Scientist: The surface this minibinder covers is mostly strands, with nonpolar side chains among polar ones. It belongs to hemagglutinin/amebocyte aggregation factor from oysters (Ostreidae).

The target sequence is: MNDAVPVFLLLISLSRGGAPESNWANEFDGHFQFVCPVGSYLTNVESFFNSYYNDRKFSFQCNARLDSPVEVSSCFWTDYVNAMDSPIVFQCGSGVIHGIESYHQDTYEDRRFKFKCCNLPLTCETNCHFTGWVNDLQGPFTYIAPDNYFIRGVVSFHDNKAEDRKFDFEVCALPTACDYHQHHSHNPTKPISTQSTSITNGTTAWAVLG

The 75-residue starting binder is: MSEKLKEIAPYLQPEAVKLLEENPEYIDRILEGLTDEDGNPRKPIIIGADPDAEEVLVLSVKDGKLVIEVKRVEV

Modelled complex:
Amino acid sequence: MNDAVPVFLLLISLSRGGAPESNWANEFDGHFQFVCPVGSYLTNVESFFNSYYNDRKFSFQCNARLDSPVEVSSCFWTDYVNAMDSPIVFQCGSGVIHGIESYHQDTYEDRRFKFKCCNLPLTCETNCHFTGWVNDLQGPFTYIAPDNYFIRGVVSFHDNKAEDRKFDFEVCALPTACDYHQHHSHNPTKPISTQSTSITNGTTAWAVLG
Amino acid sequence: MSEKLKEIAPYLQPEAVKLLEENPEYIDRILEGLTDEDGNPRKPIIIGADPDAEEVLVLSVKDGKLVIEVKRVEV
Repeated sequence: MNDAVPVFLLLISLSRGGAPESNWANEFDGHFQFVCPVGSYLTNVESFFNSYYNDRKFSFQCNARLDSPVEVSSCFWTDYVNAMDSPIVFQCGSGVIHGIESYHQDTYEDRRFKFKCCNLPLTCETNCHFTGWVNDLQGPFTYIAPDNYFIRGVVSFHDNKAEDRKFDFEVCALPTACDYHQHHSHNPTKPISTQSTSITNGTTAWAVLG
Repeated sequence: MSEKLKEIAPYLQPEAVKLLEENPEYIDRILEGLTDEDGNPRKPIIIGADPDAEEVLVLSVKDGKLVIEVKRVEV
């Protein structure tokens, strides 16, 4: 009983699942605006580069939790966060990225981006981290946030030699268990002194909470 | 923490500070990207947004140093 299996090995090589189909948000050199469905947050980013256009197509997907829907009334669009050839170093603060808008200019072979930020019902701190670079220059990428994670921020640098960008995402766990055991404010008849801190000579108002 | 990072760190989330501490070349690339060929500051960039306060954090270069400002967003 020697050699009865070679036909079976040929059948194994046929195991091709269909490739995932992507809904591209843009054509090359095209403007796009993507907005997640109501109540959802950005979780998936896919992108391909094309050296003829020196541009990328993008595809986005979103996710939602019924017990932690994005608050629609809290949403707003930024202005474009970067100039052409300039860095993107951006975060929705305590919120989530709910939308992205971008356009390309051939003169710069680059894109400007703006973001729609929205809040979650719970605004407590969560576990966050940066993904590191998700692509090589001129390389494709597919980033999928872990279950119960959302994308809050983006770091991206343009490389003039490659006429392309690398991307790094900030991702955070959904705040499913915040400690709300803090009591309400004490006696309201006594004013509370506010102490401010500034990097320049100005004063920041957001550094003070009990 | 680098001297350049110390000046802006109070405005940054801990994860962003950690990223910049672990990748110090990012700070130099940000400075380079915000400076034109003649050494003049480029236009500021928006680095953060607070939907509840309707404010953004704006990063620029002044006298070779990174400077953060808070600006209100007009609705």

How do they fit together?

Colleague: The structures and binding effects here all come from computation, and none is a measurement. The binder's first strand makes backbone hydrogen bonds with target V81, Q91 and G93, while its second and third helices cover target F130, W133 and F157.

Scientist: Binder A49, in that first strand, rests against target F76 and F90 and pairs with the backbone of Q91 and G93. What does A49→S do?

Colleague: It is predicted to impair binding severely, so alanine stays. The mutant has no reliable placement on the target. A hydroxyl may be costly to bury among aromatic rings.

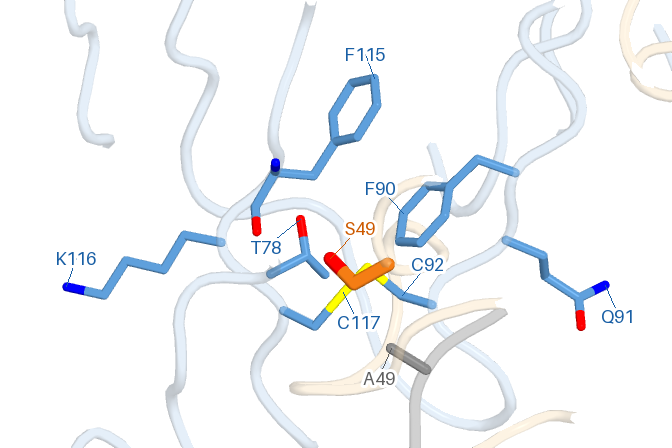
A49→S overlaid on the earlier pose, with the old side chain gray, the new one orange, and target residues including F90, Q91 and C117 blue. Here and below, any dashes link polar atoms that lie close in one sampled model; the text follows the consensus of the predictions, so the two can differ.

Scientist: In the binder's second helix, E15 touches target C128 and F130 and lies near E170. What about E15→S?

Colleague: Predicted binding is greatly improved, making this the best design so far. The binder shifts, and serine hydrogen-bonds to target Q91, R152 and E170 while still touching F130. It probably relieves repulsion between the glutamates and fits a tight polar site.

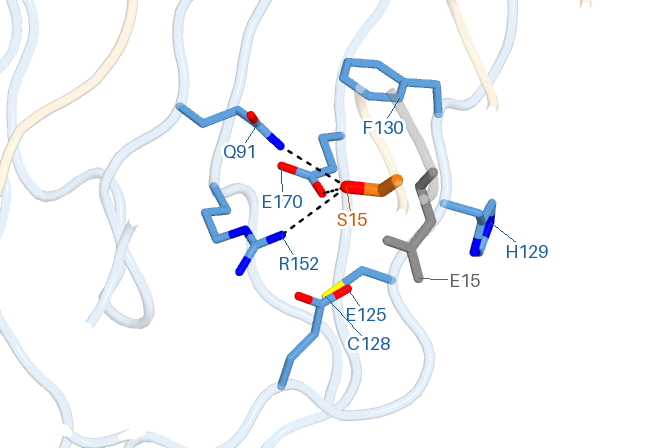
E15→S beside target Q91, F130, R152 and E170.

Scientist: Binder L12 sits in a loop with no consistent target contact. How does L12→E fare on top of S15?

Colleague: It ranks far lower, and leucine is kept. No dependable complex emerges, so contacts cannot explain the loss. Leucine might support the binder's own fold.

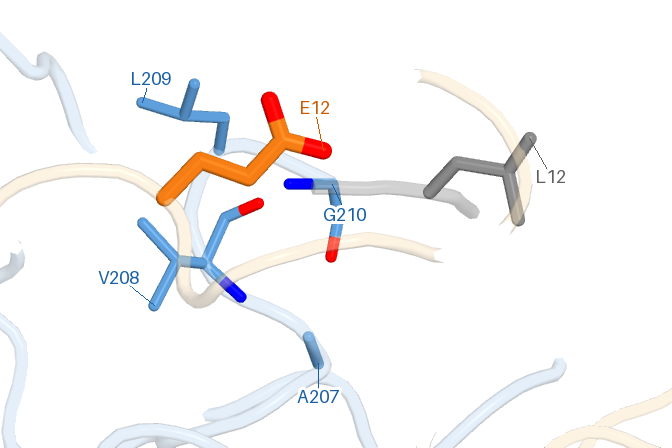
L12→E overlaid on the earlier pose, with target A207, V208 and L209.

Scientist: In the binder's first strand, I45 only grazes target V81, N82, S86 and P87. What happens with I45→W?

Colleague: That swap is expected to reduce affinity sharply and is dropped. The binder's position becomes uncertain. Perhaps the bulky ring cannot fit beside the paired strands.

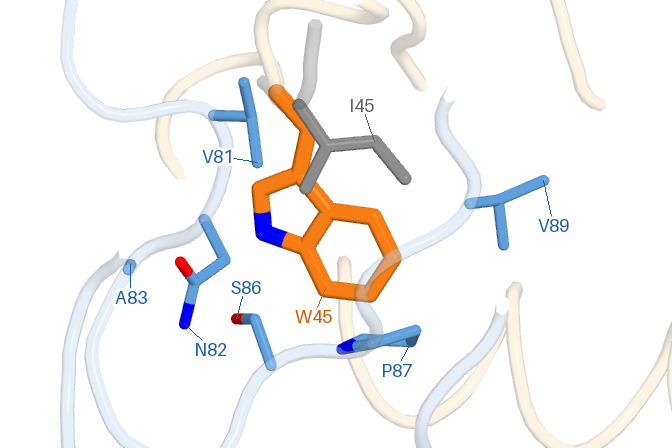
I45→W overlaid on the earlier pose, with target V81, N82, S86 and P87.

Scientist: And I45→R, at the same lightly touching position?

Colleague: Predicted binding is again much reduced, so isoleucine remains. This mutant also lacks a clear placement. Both replacements are larger and lack isoleucine's strand-favoring branch near the backbone, so shape may matter here.

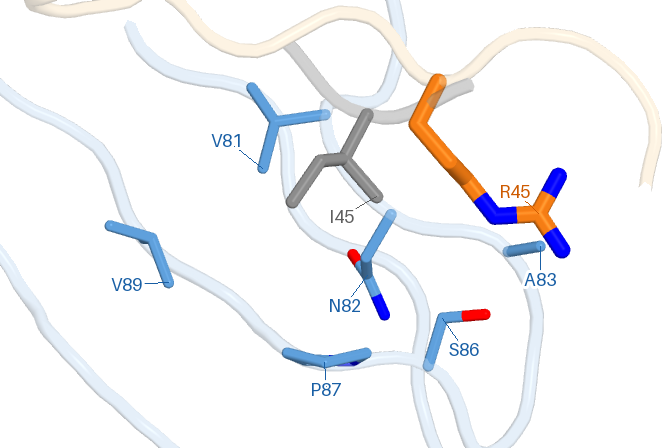
I45→R overlaid on the earlier pose, with target V81, N82, S86 and P87.

Scientist: Its neighbor I46 lies against target D79, V81 and F90, with a backbone hydrogen bond to V81. What does I46→K do?

Colleague: It is predicted to diminish binding greatly, and I46 stays. The binder shifts, lysine finds no lasting partner, and binder V73 leaves target F76, although binder Y26 gains contact with target V155. A charge probably suits the patch around V81 and F90 poorly, even with acidic D79 nearby.

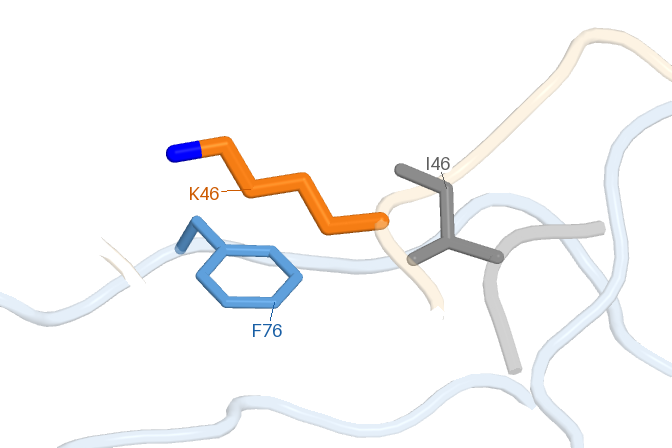
I46→K with target F76, the old binder overlaid on the new pose.

Scientist: Y11, in the binder's first helix, leans on target P191. How about Y11→W?

Colleague: The mutant ranks far lower and is set aside. The binder sits in a different orientation, where tryptophan makes no persistent target contact. The larger ring may not fit the earlier arrangement.

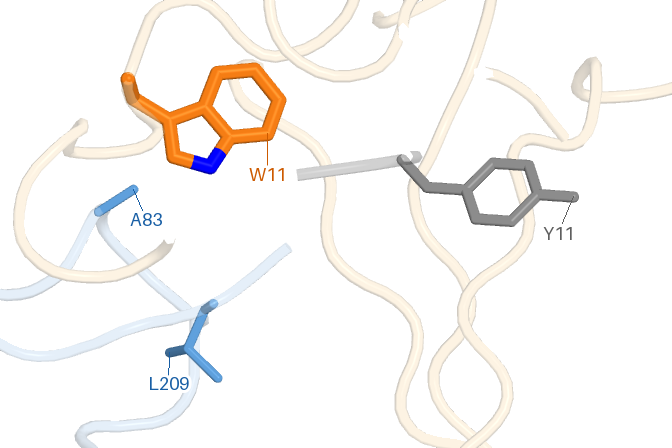
Y11→W with target A83 and L209, the old binder overlaid on the new pose.

Scientist: In the binder's third helix, R29 lies against target F157. What comes of R29→V?

Colleague: A large loss of affinity is expected, so arginine is retained. There is no trustworthy pose to inspect. Valine may be too short to reach the ring, and it generally suits helices less well.

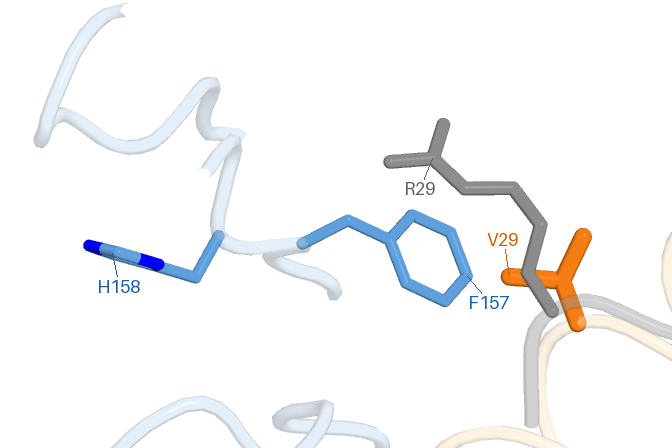
R29→V overlaid on the earlier pose, with target F157 and H158.

Scientist: Binder S15 hydrogen-bonds to target Q91, R152 and E170 and touches F130. What about S15→Y?

Colleague: Predicted binding is strongly reduced, and serine stays. In a shifted pose, tyrosine contacts target C128, F130 and E170, keeping the hydrogen bond to E170 but losing those to Q91 and R152. Binder Y26 also picks up target V155. Since glutamate and tyrosine both trail serine, small size seems to matter beyond simply removing the charge.

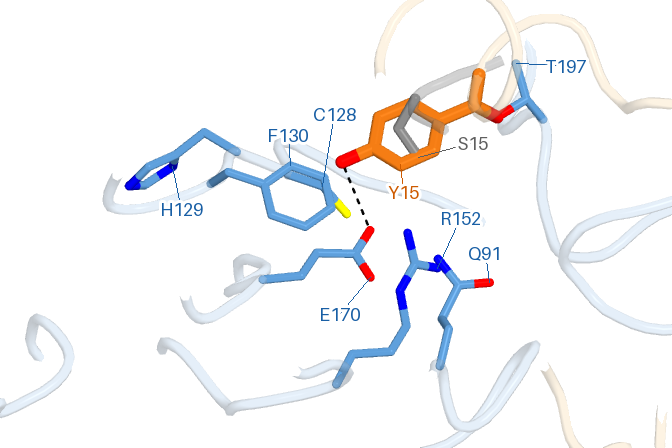
S15→Y with target Q91, F130, R152 and E170, the old binder overlaid on the new pose.

Scientist: Next along that helix, binder A16 just brushes target Q91 and F130. What does A16→M do?

Colleague: It is predicted to boost binding, so the best design so far now carries E15→S/A16→M. Methionine settles against target V89, Q91, F130 and V155, and binder I45 gains contact with V89. The flexible, nonpolar chain probably fills space that alanine leaves open.

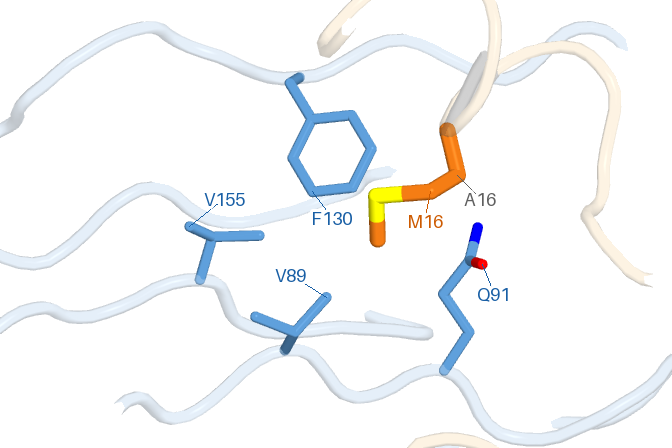
A16→M among target V89, Q91, F130 and V155.

Scientist: Y26, in the binder's third helix, rests against target W133 and F157 and hydrogen-bonds to W133. How does Y26→F compare?

Colleague: Predicted binding is essentially unchanged, and tyrosine is kept. The binder shifts and the hydrogen bond disappears, but phenylalanine still meets W133 and F157. The ring appears to matter more than its hydroxyl.

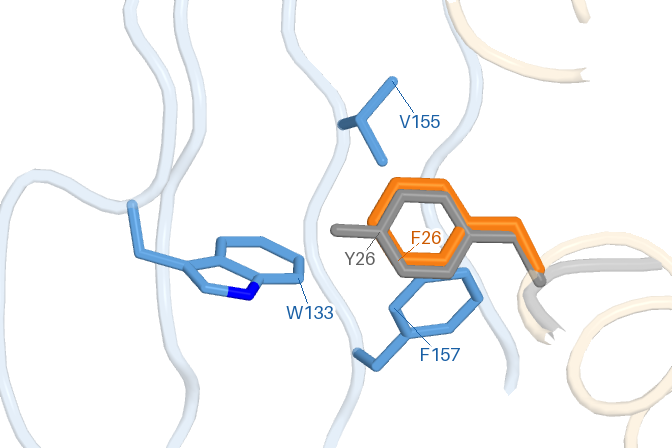
Y26→F beside target W133, V155 and F157.

Scientist: Binder E74, in the loop at the chain's end, has no regular target partner. What happens with E74→F?

Colleague: It ranks about level and is not adopted. Phenylalanine finds no partner either, so its ring apparently adds nothing to the interface.

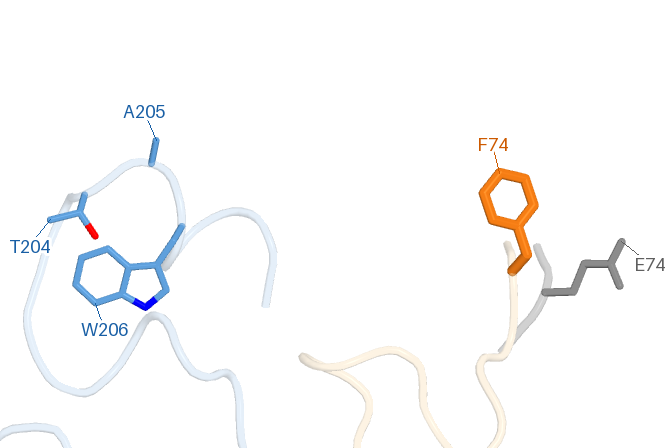
E74→F with target T204, A205 and W206.

Scientist: And E74→D, at that same unengaged position?

Colleague: Expected affinity is about the same, so E74 remains. Aspartate also stays free of the target. The binder shifts and its R42 loses a hydrogen bond to the backbone of target M84, seemingly at little cost.

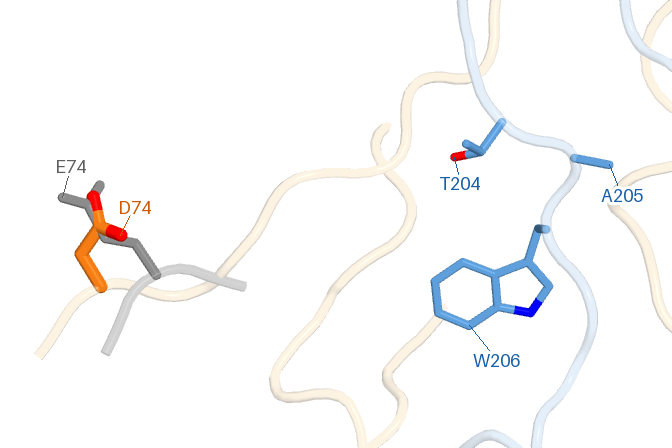
E74→D with target T204, A205 and W206.

Scientist: Binder loop residue D52 hydrogen-bonds to target S74 and N119 and sits against N119. What about D52→T?

Colleague: Predicted binding holds steady, and aspartate stays. Threonine only skims N119. Binder I45 loses target V89, and binder P51 trades target S74 and C75 for C118. Meanwhile, binder A49 gains target C117, and binder R29 hydrogen-bonds to the backbone of target H158. These gains and losses may cancel.

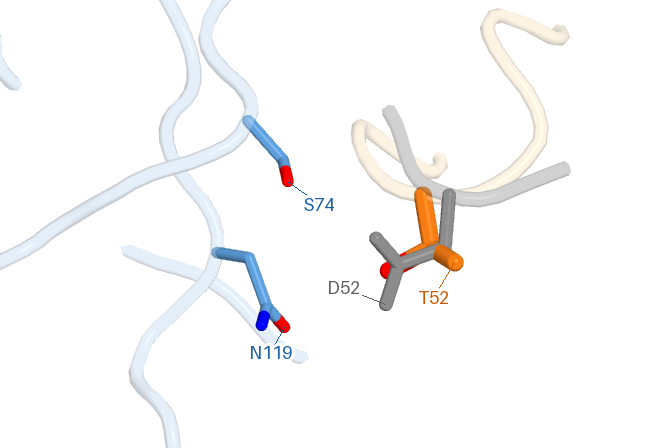
D52→T beside target S74 and N119.

Scientist: V58, in the binder's second strand, makes no sustained target contact. How does V58→Q fare?

Colleague: The ranking hardly moves, so valine is kept. Glutamine likewise stays off the target, which probably explains the tolerance. Binder R42 gains a hydrogen bond to target S86, while binder K43 loses contact with target A83.

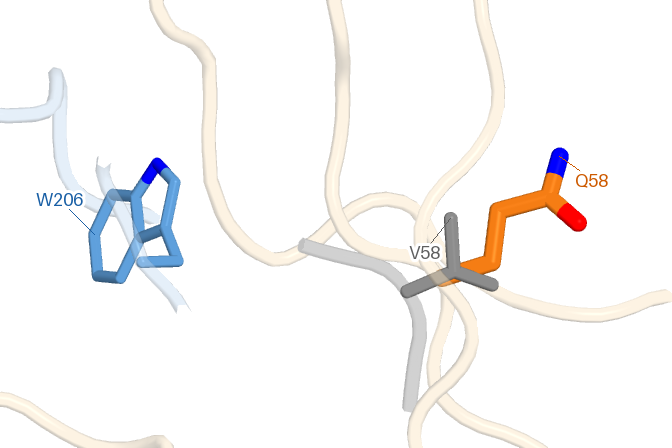
V58→Q with target W206.

Scientist: Binder loop residue Q13 touches target Q91 and hydrogen-bonds to the backbone of G93. What does Q13→S do?

Colleague: It leaves predicted binding about where it is, and glutamine stays. The new serine hydrogen-bonds to target Q91 while binder S15 loses its own bond there, suggesting an exchange of polar contacts with no net benefit.

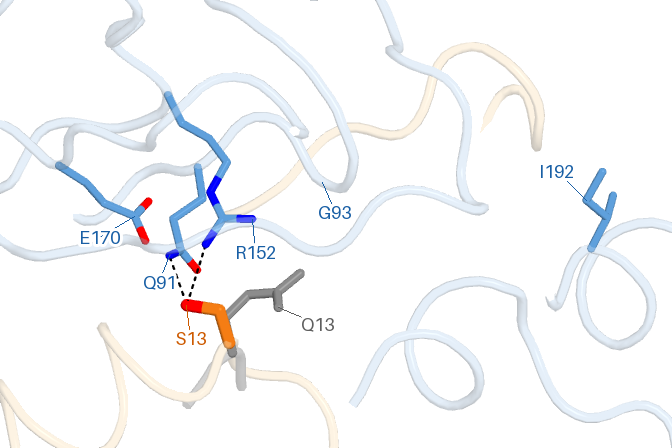
Q13→S with target Q91, G93, R152 and E170.

Scientist: Which design is best overall?

Colleague: E15→S/A16→M, which ranks far higher than the start and has a confidently predicted interface.

Its sequence is: MSEKLKEIAPYLQPSMVKLLEENPEYIDRILEGLTDEDGNPRKPIIIGADPDAEEVLVLSVKDGKLVIEVKRVEV

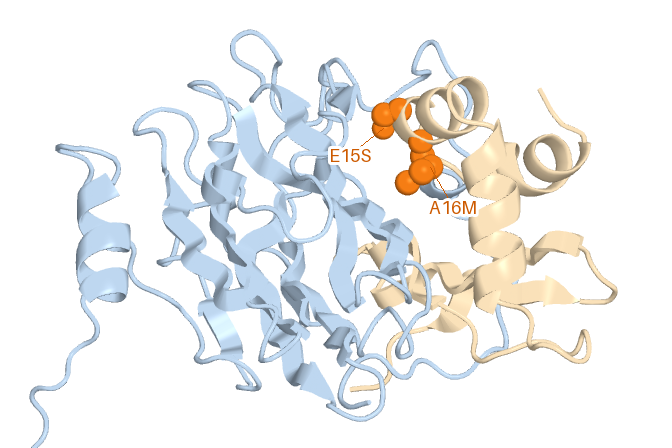
The whole final complex, with the target pale blue, the binder pale orange, and the side chains from E15→S/A16→M as orange spheres.

Scientist: So what does this target want from a binder?

Colleague: The predictions favor a strand that pairs with the target's backbone through binder I46, I47 and A49. They prefer isoleucine at 45 and 46, and a small nonpolar residue at 49, against target F76 and F90.

On the binder's helices, they favor a small hydrogen-bonding side chain at 15, facing target Q91 and E170, and a longer nonpolar one at 16, reaching target V89, F130 and V155. Target W133 and F157 accept either tyrosine or phenylalanine at binder position 26, with binder R29 and I30 also covering F157. Binder positions 13, 52, 58 and 74 tolerate the swaps tried.

The predictions argue against glutamate or a bulky ring at binder position 15, larger side chains at 45, lysine at 46 and serine at 49. They also favor keeping binder Y11, L12 and R29, since a residue with little target contact is not necessarily free to change.